The target was the C-terminal domain of a maltogenic amylase-like protein from Bacillales, and the binder was an antibody Fv made of a VH and a VL chain. All structures and binding outcomes described here were computed predictions, and none was measured in an experiment.

Target sequence: MFYYYKKLIELRKQNEIIVYGTYELILEDDEEIYAFTRTLGEDKVLVICNFTNNSPTFNLPKDIDFTSTELLISNYETKQNEDISKIVLKPYEARVYRLKK

Starting design: VH: EVQLQESGPSLVKPSQTLSLTCSVTGDSIYFKLWSWIRKFPGNKLEYMGYIVLFGITYYHPSLKSRISITRDTSKNQYYLQLNSVTTEDTATYYCASPSLTVWGAGTTVTVSS VL: DIVLTQSPATLSVTPGDSVSLSCRASQSVLYFLHWYQQKSHESPRLLIKYADELNSGIPSRFSGSGSGTDFTLSINSVETEDFGMYFCQQDLSMPYTFGGGTKLEIK

Modelled complex:
């Protein structure tokens, strides 16, 4: 847990969205996936974590708008051109995206 | 560039414990998921298990009573321990990076009297 | 466990031939199917990830296709360096599993 948090701290030093953006927890009822956003103006950071050894599907809430995505952090090799609206996560997979509207 | 290198004994007697080290360069083992795989005579590959952040492990069910995977992040190494080996554990052992993208050179371990 | 069945077990070809290797899964693995090459006395080399993505540094004569339960590795115009073992591997469901392999050999 807290070493993953240290990785996010490194991103914070380089990205005002993480420092000043408004926090929002998403998928509150999901027992396997922890996900949240930080929003600053039209910029958003999305964090997605699978804390199980299962392969759950992450479904992006429809009220989150974007025109492009950039993968900032992953602990796995990811598929090219992956639609982030629906991601099958591997065991303990963690990803951080920058979303642009 | 990520590189992995297995080290340990090439010969182990039945009933003993097999202990191997994977030394990783080019990336920190701290955050990502790192694996052990073995290849039996006859080209059968078996995924043995992984270690990931917080020292969380997964073990193949057939090995769960005998296997231990540990790590030392200060040395950037992770380890395989397989207890109570038999001749059926004779194999080439590999460590591998996340998503099995990069494999070590492999170390052949023979279990024999 | 998800069983991956590779066919044929052995494929004998002449350099310059084009070939296809099959991998069938006992249940859907979506696109979580990867292909490896292993030559004698070498470690496995990742060729294709996620069914159809060519790994960095792999010649373009290699390609992959399929999804779900049926997957194909294709080699267009086999070269002498391509002879060896080929394995498919799934990482959708634990335990991760490998196919039994296809040996590509010179005719």
């Amino acid at each position: 847990m807290f070493y993953y948090y240290k990785k996010l701290i490194e991103l914070r030093k380089q990205n005002e969205i993480i420092v000043y953006g408004t926090y929002e927890l998403i998928l509150e009822d999901d027992e396997e996936i922890y996900a949240f956003t930080r929003t600053l103006g039209e910029d958003k950071v999305l964090v997605i974590c699978n804390f199980t050894n299962n392969s759950p599907t992450f479904n992006l809430p429809k009220d989150i708008d974007f025109t492009s995505t950039e993968l900032l952090i992953s602990n796995y090799e990811t598929k090219q051109n992956e639609d982030i609206s629906k991601i099958v996560l591997k065991p303990y997979e963690a990803r951080v995206y920058r979303l642009k509207k | 560039e990520v590189q992995l290198q297995e080290s340990g004994p090439s010969l182990v007697k039945p009933s003993q414990t097999l202990s191997l080290t994977c030394s990783v360069t080019g990336d920190s083992i701290y955050f990502k998921l790192w694996s052990w795989i073995r290849k039996f005579p006859g080209n059968k590959l078996e995924y043995m298990g992984y270690i990931v952040l917080f020292g969380i492990t997964y073990y193949h069910p057939s090995l769960k009573s005998r296997i231990s995977i540990t790590r030392d992040t200060s040395k950037n190494q992770y380890y395989l321990q397989l207890n109570s080996v038999t001749t059926e554990d004779t194999a080439t052992y590999y460590c591998a990076s996340p998503s099995l993208t990069v494999w070590g050179a492999g170390t052949t371990v023979t279990v024999s009297s | 466990d998800i069983v991956l069945t590779q066919s044929p077990a052995t494929l004998s070809v002449t350099p310059g031939d084009s070939v296809s290797l099959s991998c069938r899964a006992s249940q859907s693995v979506l696109y979580f199917l990867h292909w490896y090459q292993q030559k004698s006395h070498e470690s496995p080399r990742l060729l294709i990830k996620y069914a159809d993505e060519l790994n960095s540094g792999i010649p373009s004569r290699f390609s992959g296709s399929g999804s779900g339960t049926d997957f194909t590795l294709s080699i267009n115009s086999v070269e002498t360096e391509d002879f060896g073992m080929y394995f498919c591997q799934q990482d959708l469901s634990m335990p991760y599993t490998f196919g039994g392999g296809t040996k590509l050999e010179i005719k």

The site centred on a target loop running from N75 to Q80 and a neighbouring stretch comprising V88, K90, P91 and Y92. It combined hydrophobic surface with exposed backbone and the charges of E77, K79 and K90. In the starting model, VH lay against N75, Y76, E77, P91 and Y92, while VL covered E77 to Q80, V88, K90 and P91. Below, binder residues carry the prefix VH or VL, and residues without a prefix belong to the target. Numbering is sequential along each chain and follows no antibody scheme.

The first candidate carried VH S99N in CDR-H3, where the serine lay against E77 and hydrogen-bonded to its backbone. The edit was predicted to strengthen binding and was kept. The asparagine preserved those contacts and also reached Y76. Elsewhere, VH T101 gained packing and a hydrogen bond with E77, and VH F31 met S74, although VL D91 lost its packing against K90. The longer, still neutral side chain probably fitted the loop more closely.

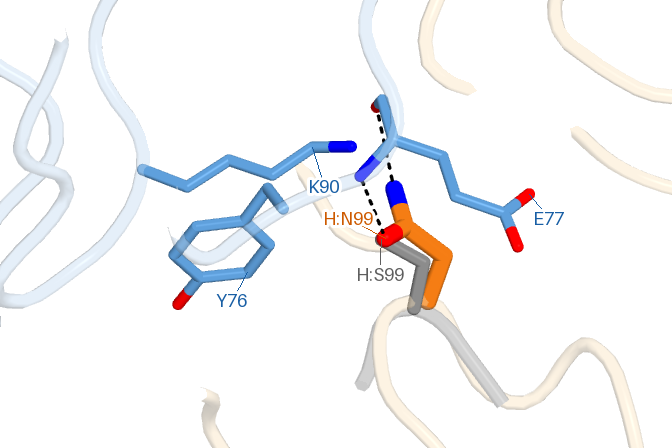
VH S99N is shown with target Y76, E77 and K90, with the old side chain in gray, the new one in orange and target residues in blue. Here and below, any dashes link polar atoms that lie close in one sampled model; only those that persist from model to model count as bonds in the text.

VL Y96W replaced a CDR-L3 tyrosine that only grazed Y76, K90 and P91. This edit was expected to help, and it joined the best design so far. The tryptophan packed against P91. Proline rings sit well on aromatic faces, and the larger indole likely closed a gap that the tyrosine had left.

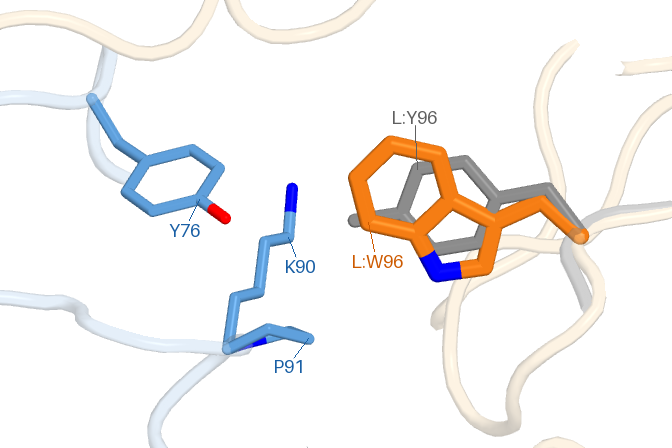
VL Y96W is shown with target Y76, K90 and P91.

The next candidate combined VH L33V, VH L53Y and VL F32L. VH L33 in CDR-H1 had contacted Y76, VH L53 in CDR-H2 had no stable partner, and VL F32 in CDR-L1 had rested on V88 and K90. Together the edits were predicted to strengthen binding, and all three were carried forward. VH V33 still met Y76, and VL L32 retained V88 but not K90. VH Y53 packed against F51 and Y92 and hydrogen-bonded to the Y92 backbone. These new contacts offered a plausible explanation, but the candidate could not assign the gain to any one edit.

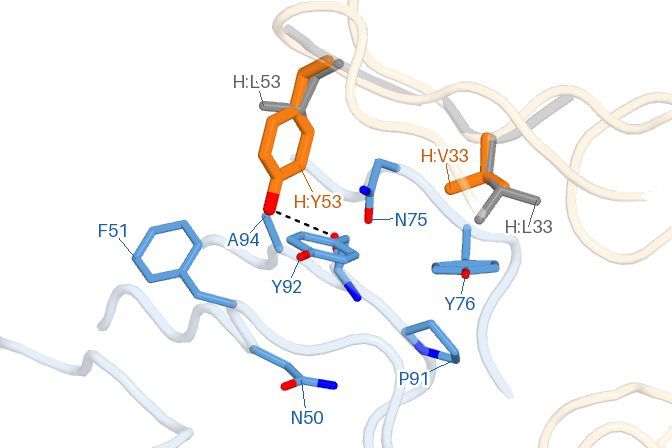
VH L53Y and VH L33V are shown with target residues including F51, Y76 and Y92.

VH V33Y put an aromatic ring in place of the valine that touched Y76. Binding was predicted to weaken greatly, so the valine stayed. The tyrosine still contacted Y76, while VL L32 shifted from V88 to K90 and VL L30 picked up V88. The contacts alone did not explain so large a loss. Since leucine and valine had both been accommodated here, the ring may have been too bulky for the space.

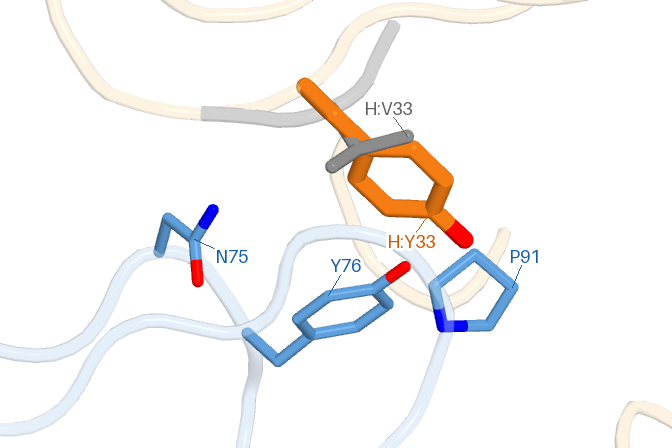
VH V33Y is shown with target N75, Y76 and P91.

VH K32Q, VH N99Y and VH T101Y were then tried together. The lysine had lain against N75, the asparagine against Y76 and E77, and the threonine against E77, with the latter two also hydrogen-bonding to E77. The combination was expected to hurt badly and was discarded. VH Q32 added a hydrogen bond to the S74 backbone, and VH Y99 bonded to Y76 and the backbones of E77 and P91. VH Y101 bonded to K90 instead of E77, and VL K49 formed a salt bridge with E77. A richer set of contacts thus did not mean better predicted binding. Two added rings may have crowded CDR-H3, though no edit was isolated.

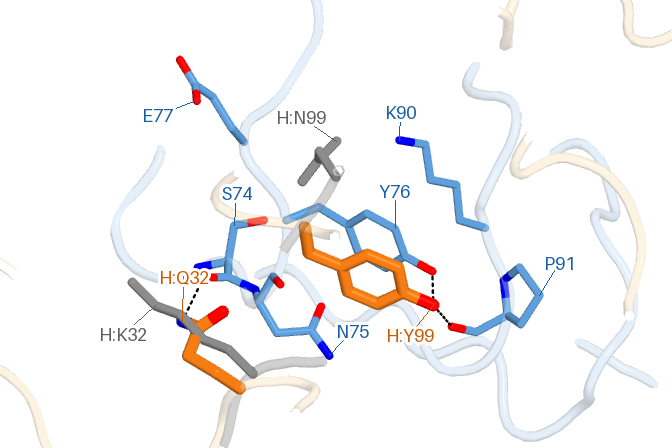
VH N99Y and VH K32Q are shown with target S74, N75, Y76, E77, K90 and P91.

In CDR-H2, one candidate combined VH V52I, VH Y53N and VH F54Y. The valine had touched Y92, the tyrosine had engaged F51 and Y92, and the phenylalanine had no consistent target contact. These edits were predicted to weaken binding sharply and were not kept. VH I52 still met Y92, but neither VH N53 nor VH Y54 held on to the target. VH F31 also lost contact with A94, and VH Y58 with N53. Removing the ring and hydroxyl of VH Y53 was a likely contributor, although the other edits could have shared in the loss.

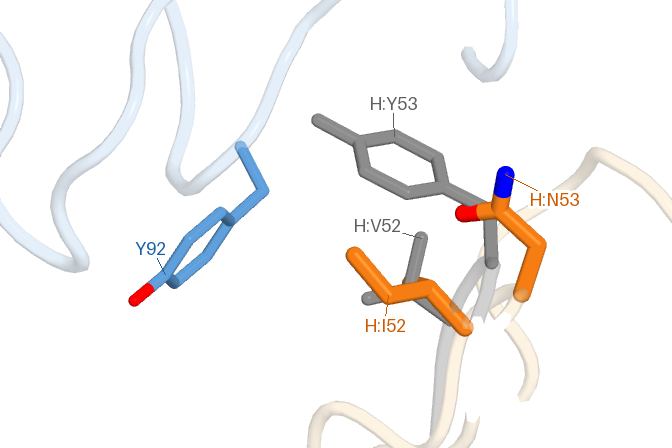
VH Y53N and VH V52I are shown with target Y92, with the old binder laid onto the new pose.

VH Y50W enlarged a CDR-H2 residue that packed against P91 and Y92. Predicted binding was essentially unchanged, and the tyrosine was retained. The tryptophan kept Y92 but gave up P91, and VH V52 and VH Y58 lost their contacts. In exchange, VH V33 formed a backbone hydrogen bond with N75, and CDR-L1 gained packing on V88 and K90. The gains and losses appeared to cancel.

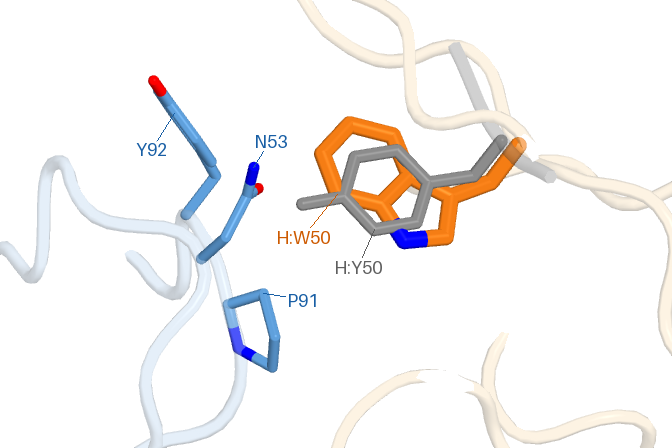
VH Y50W is shown with target N53, P91 and Y92.

VH N99D placed a negative charge where the asparagine contacted Y76 and E77 and bonded to the E77 backbone. The edit was expected to hurt and was rejected. The aspartate kept those contacts and added a salt bridge to K90, but VH T101 lost both its packing and its hydrogen bond with E77. A carboxylate beside the acidic E77 probably cost more than the salt bridge returned.

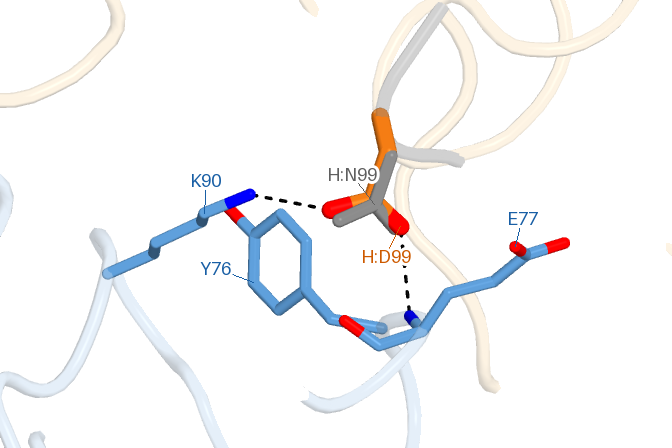
VH N99D is shown with target Y76, E77 and K90.

Another candidate carried VH F31N, VH K32T and VH Y53F. VH F31 in CDR-H1 had covered I73, S74, N75 and A94, VH K32 had touched N75, and VH Y53 had packed on F51 and Y92 while bonding to the Y92 backbone. A large drop in binding was predicted, and the edits were dropped. VH T32 still met N75, but VH N31 only brushed it. VH F53, lacking the hydroxyl, lost the hydrogen bond and made only faint contact with N75 and Y92. Two aromatic anchors seemed to have been loosened at once, and their separate costs could not be resolved.

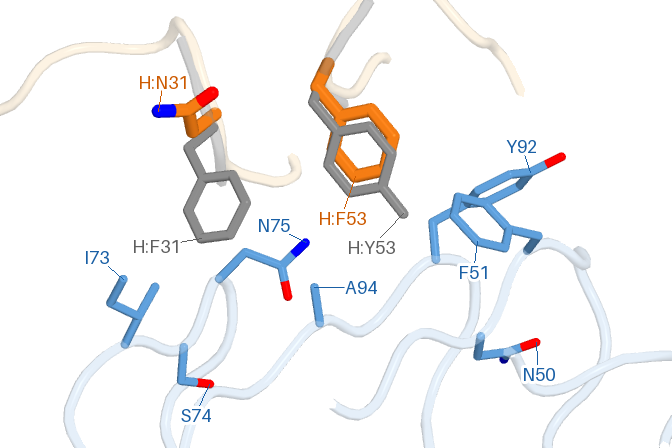
VH Y53F and VH F31N are shown with target residues including F51, I73, S74, N75, Y92 and A94.

VH P98G replaced a CDR-H3 proline that made only marginal contact with N75 and Y76. It was predicted to weaken binding, so the proline remained. The glycine lay just within reach of Y76. Hydrogen bonds appeared between VH V33 and N75 and between VH S97 and E77, but VL Y50 lost its bond to the E77 backbone, VL Y31 left K79, and VH Y58 left N53. The proline probably mattered by holding the loop in shape, which flexible glycine would do poorly.

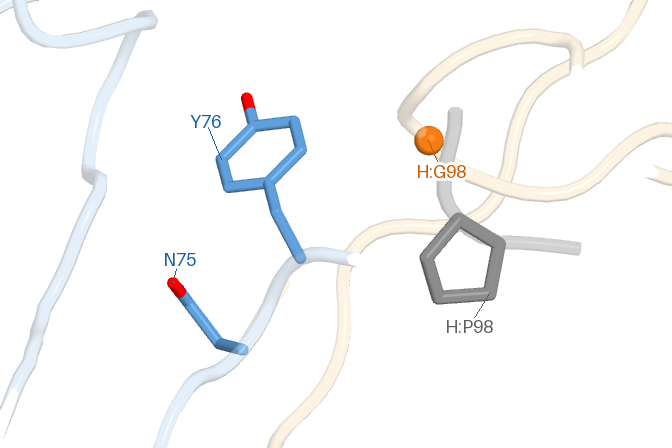
VH P98G is shown with target N75 and Y76.

VL Y50F removed the hydroxyl from a CDR-L2 tyrosine that packed on T78 and K79 and hydrogen-bonded to K90 and the E77 backbone. The edit was expected neither to help nor to hurt, and it was not adopted. The phenylalanine kept the packing and lost the hydrogen bonds, while VL L30 took over V88 from VL L32. Those bonds apparently added little, perhaps because water could satisfy the same groups.

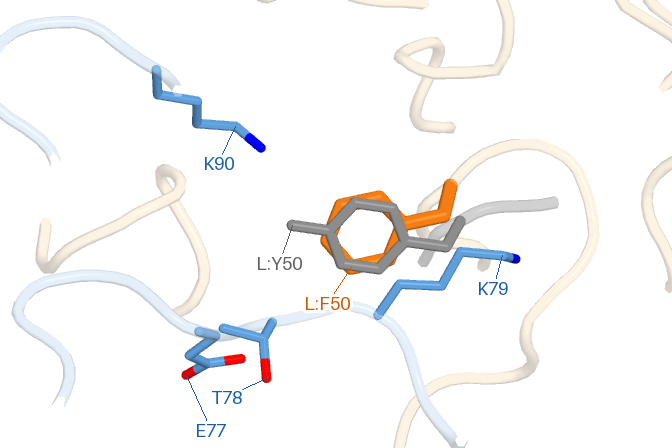
VL Y50F is shown with target E77, T78, K79 and K90.

VH F31G removed the side chain that spanned I73, S74, N75 and A94. Binding was predicted to weaken severely, and the phenylalanine was kept. The glycine scarcely reached N75, and VH Y53 lost its contact with F51. This single edit showed the importance of VH F31 in the models. Its ring probably both covered a hydrophobic patch and supported the placement of VH Y53.

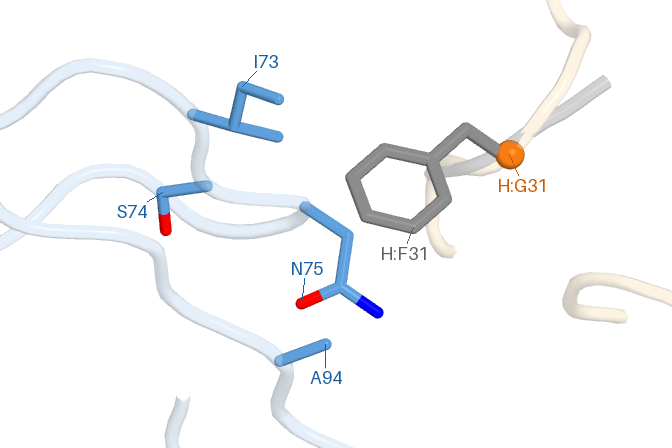
VH F31G is shown with target I73, S74, N75 and A94.

VL L32F restored the starting residue where the leucine touched V88. No appreciable change in binding was predicted, and the leucine stayed. The phenylalanine contacted both V88 and K90, so either hydrophobic side chain seemed adequate. This also suggested that the earlier three-edit gain had come mainly from one or both of VH L33V and VH L53Y.

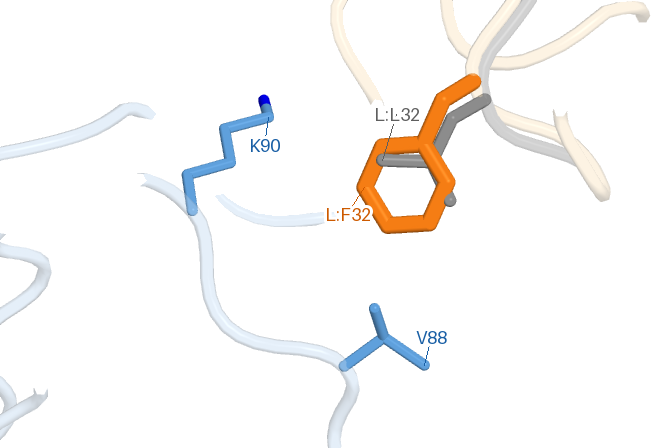
VL L32F is shown with target V88 and K90.

VL L30Q exchanged a CDR-L1 leucine that skimmed V88 for a polar residue. Predicted binding stayed about level, and the edit was not carried forward. The glutamine touched V88 just as lightly, consistent with a peripheral position where side-chain chemistry mattered little.

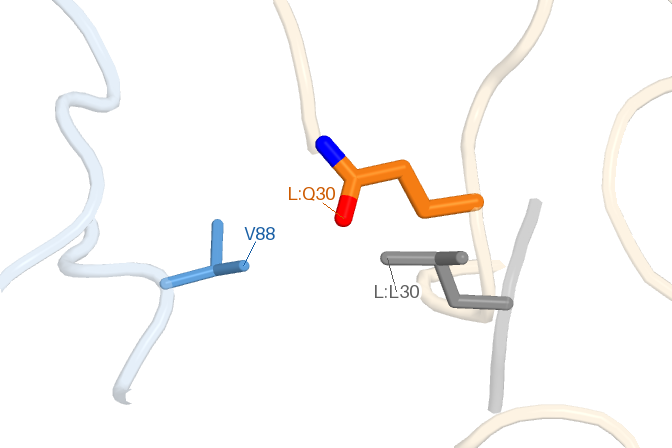
VL L30Q is shown with target V88.

VH Y58F took the hydroxyl off a CDR-H2 tyrosine that rested on N53. The edit was expected to make little difference, and the best design so far was left as it was. The phenylalanine kept the N53 contact, and VL gained some packing on V88 and K90. The hydroxyl had made no hydrogen bond to the target, which probably explained why it was dispensable.

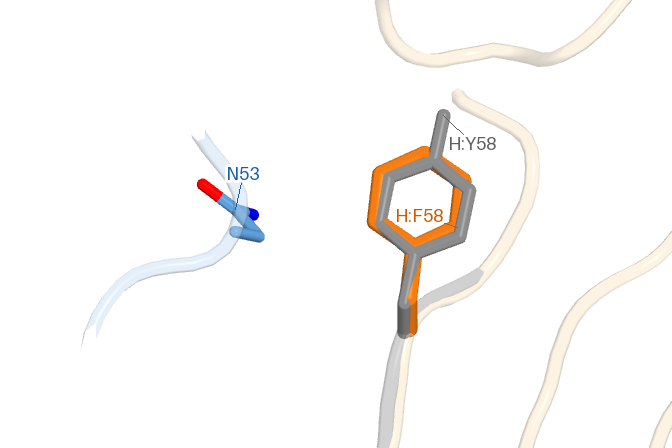
VH Y58F is shown with target N53.

VH Y58T, VH P98L and VH N99D were applied together. The tyrosine had contacted N53, the proline had grazed N75 and Y76, and the asparagine had engaged Y76 and E77. The set was expected to hurt greatly and was rejected. VH L98 packed on Y76, but VH T58 hardly reached N53 or Y92, and VH D99 sat close to the like charge of E77. VH T101 lost its hydrogen bond to E77, VH V33 left Y76, and VH Y50 left P91. The aspartate had been unfavorable alone, and losing the proline and the ring may have compounded its effect.

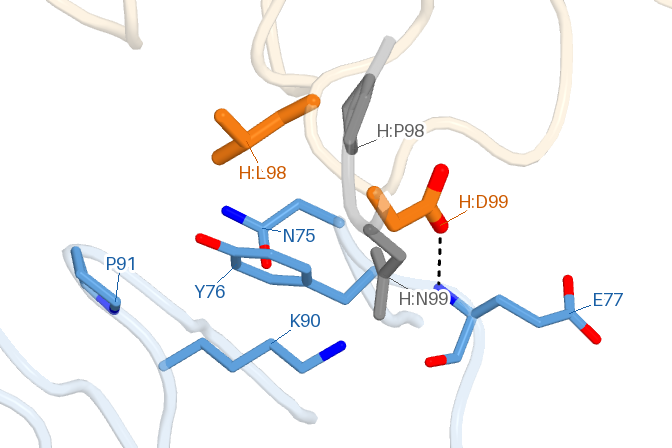
VH N99D and VH P98L are shown with target N75, Y76, E77, K90 and P91.

The best design overall was the third candidate, which differed from the start by VH L33V, VH L53Y, VH S99N, VL F32L and VL Y96W. It was predicted to bind far more strongly than the starting design, and its interface was modelled with confidence.

Final design: VH: EVQLQESGPSLVKPSQTLSLTCSVTGDSIYFKVWSWIRKFPGNKLEYMGYIVYFGITYYHPSLKSRISITRDTSKNQYYLQLNSVTTEDTATYYCASPNLTVWGAGTTVTVSS VL: DIVLTQSPATLSVTPGDSVSLSCRASQSVLYLLHWYQQKSHESPRLLIKYADELNSGIPSRFSGSGSGTDFTLSINSVETEDFGMYFCQQDLSMPWTFGGGTKLEIK

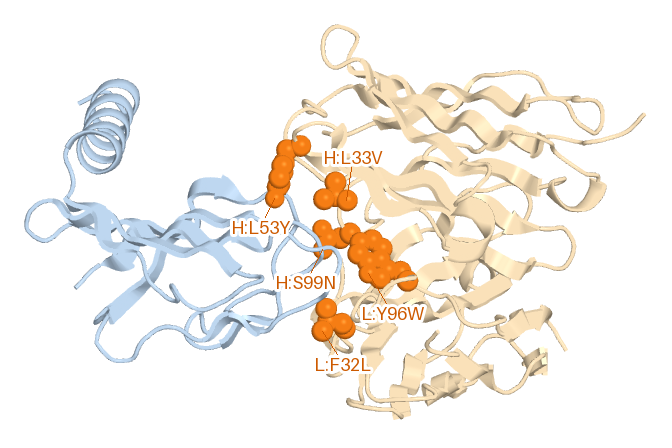
The whole final complex is shown with the target in pale blue, the binder in pale orange and the side chains that differ from the start as orange spheres.

Taken together, the predictions favored aromatic side chains on the target's hydrophobic patches: phenylalanine at VH 31 over I73 to N75 and A94, tryptophan at VL 96 against P91, and probably tyrosine at VH 53, packing on F51 and bonding to the Y92 backbone. Around Y76 and E77 they favored a compact aliphatic residue at VH 33, proline at VH 98 and neutral asparagine at VH 99, with VH T101 bonding to E77. The salt bridge from VL D91 to K90 was present in the final model, but its value was untested. VH 50, VH 58 and VL 50 each accepted another aromatic residue, VL 32 accepted leucine or phenylalanine, and VL 30 tolerated glutamine. The predictions argued against removing the VH F31 ring, placing a bulky ring at VH 33, putting glycine at VH 98, or setting a negative charge at VH 99 beside E77. Extra hydrogen bonds and salt bridges were not in themselves a reliable sign of stronger predicted binding.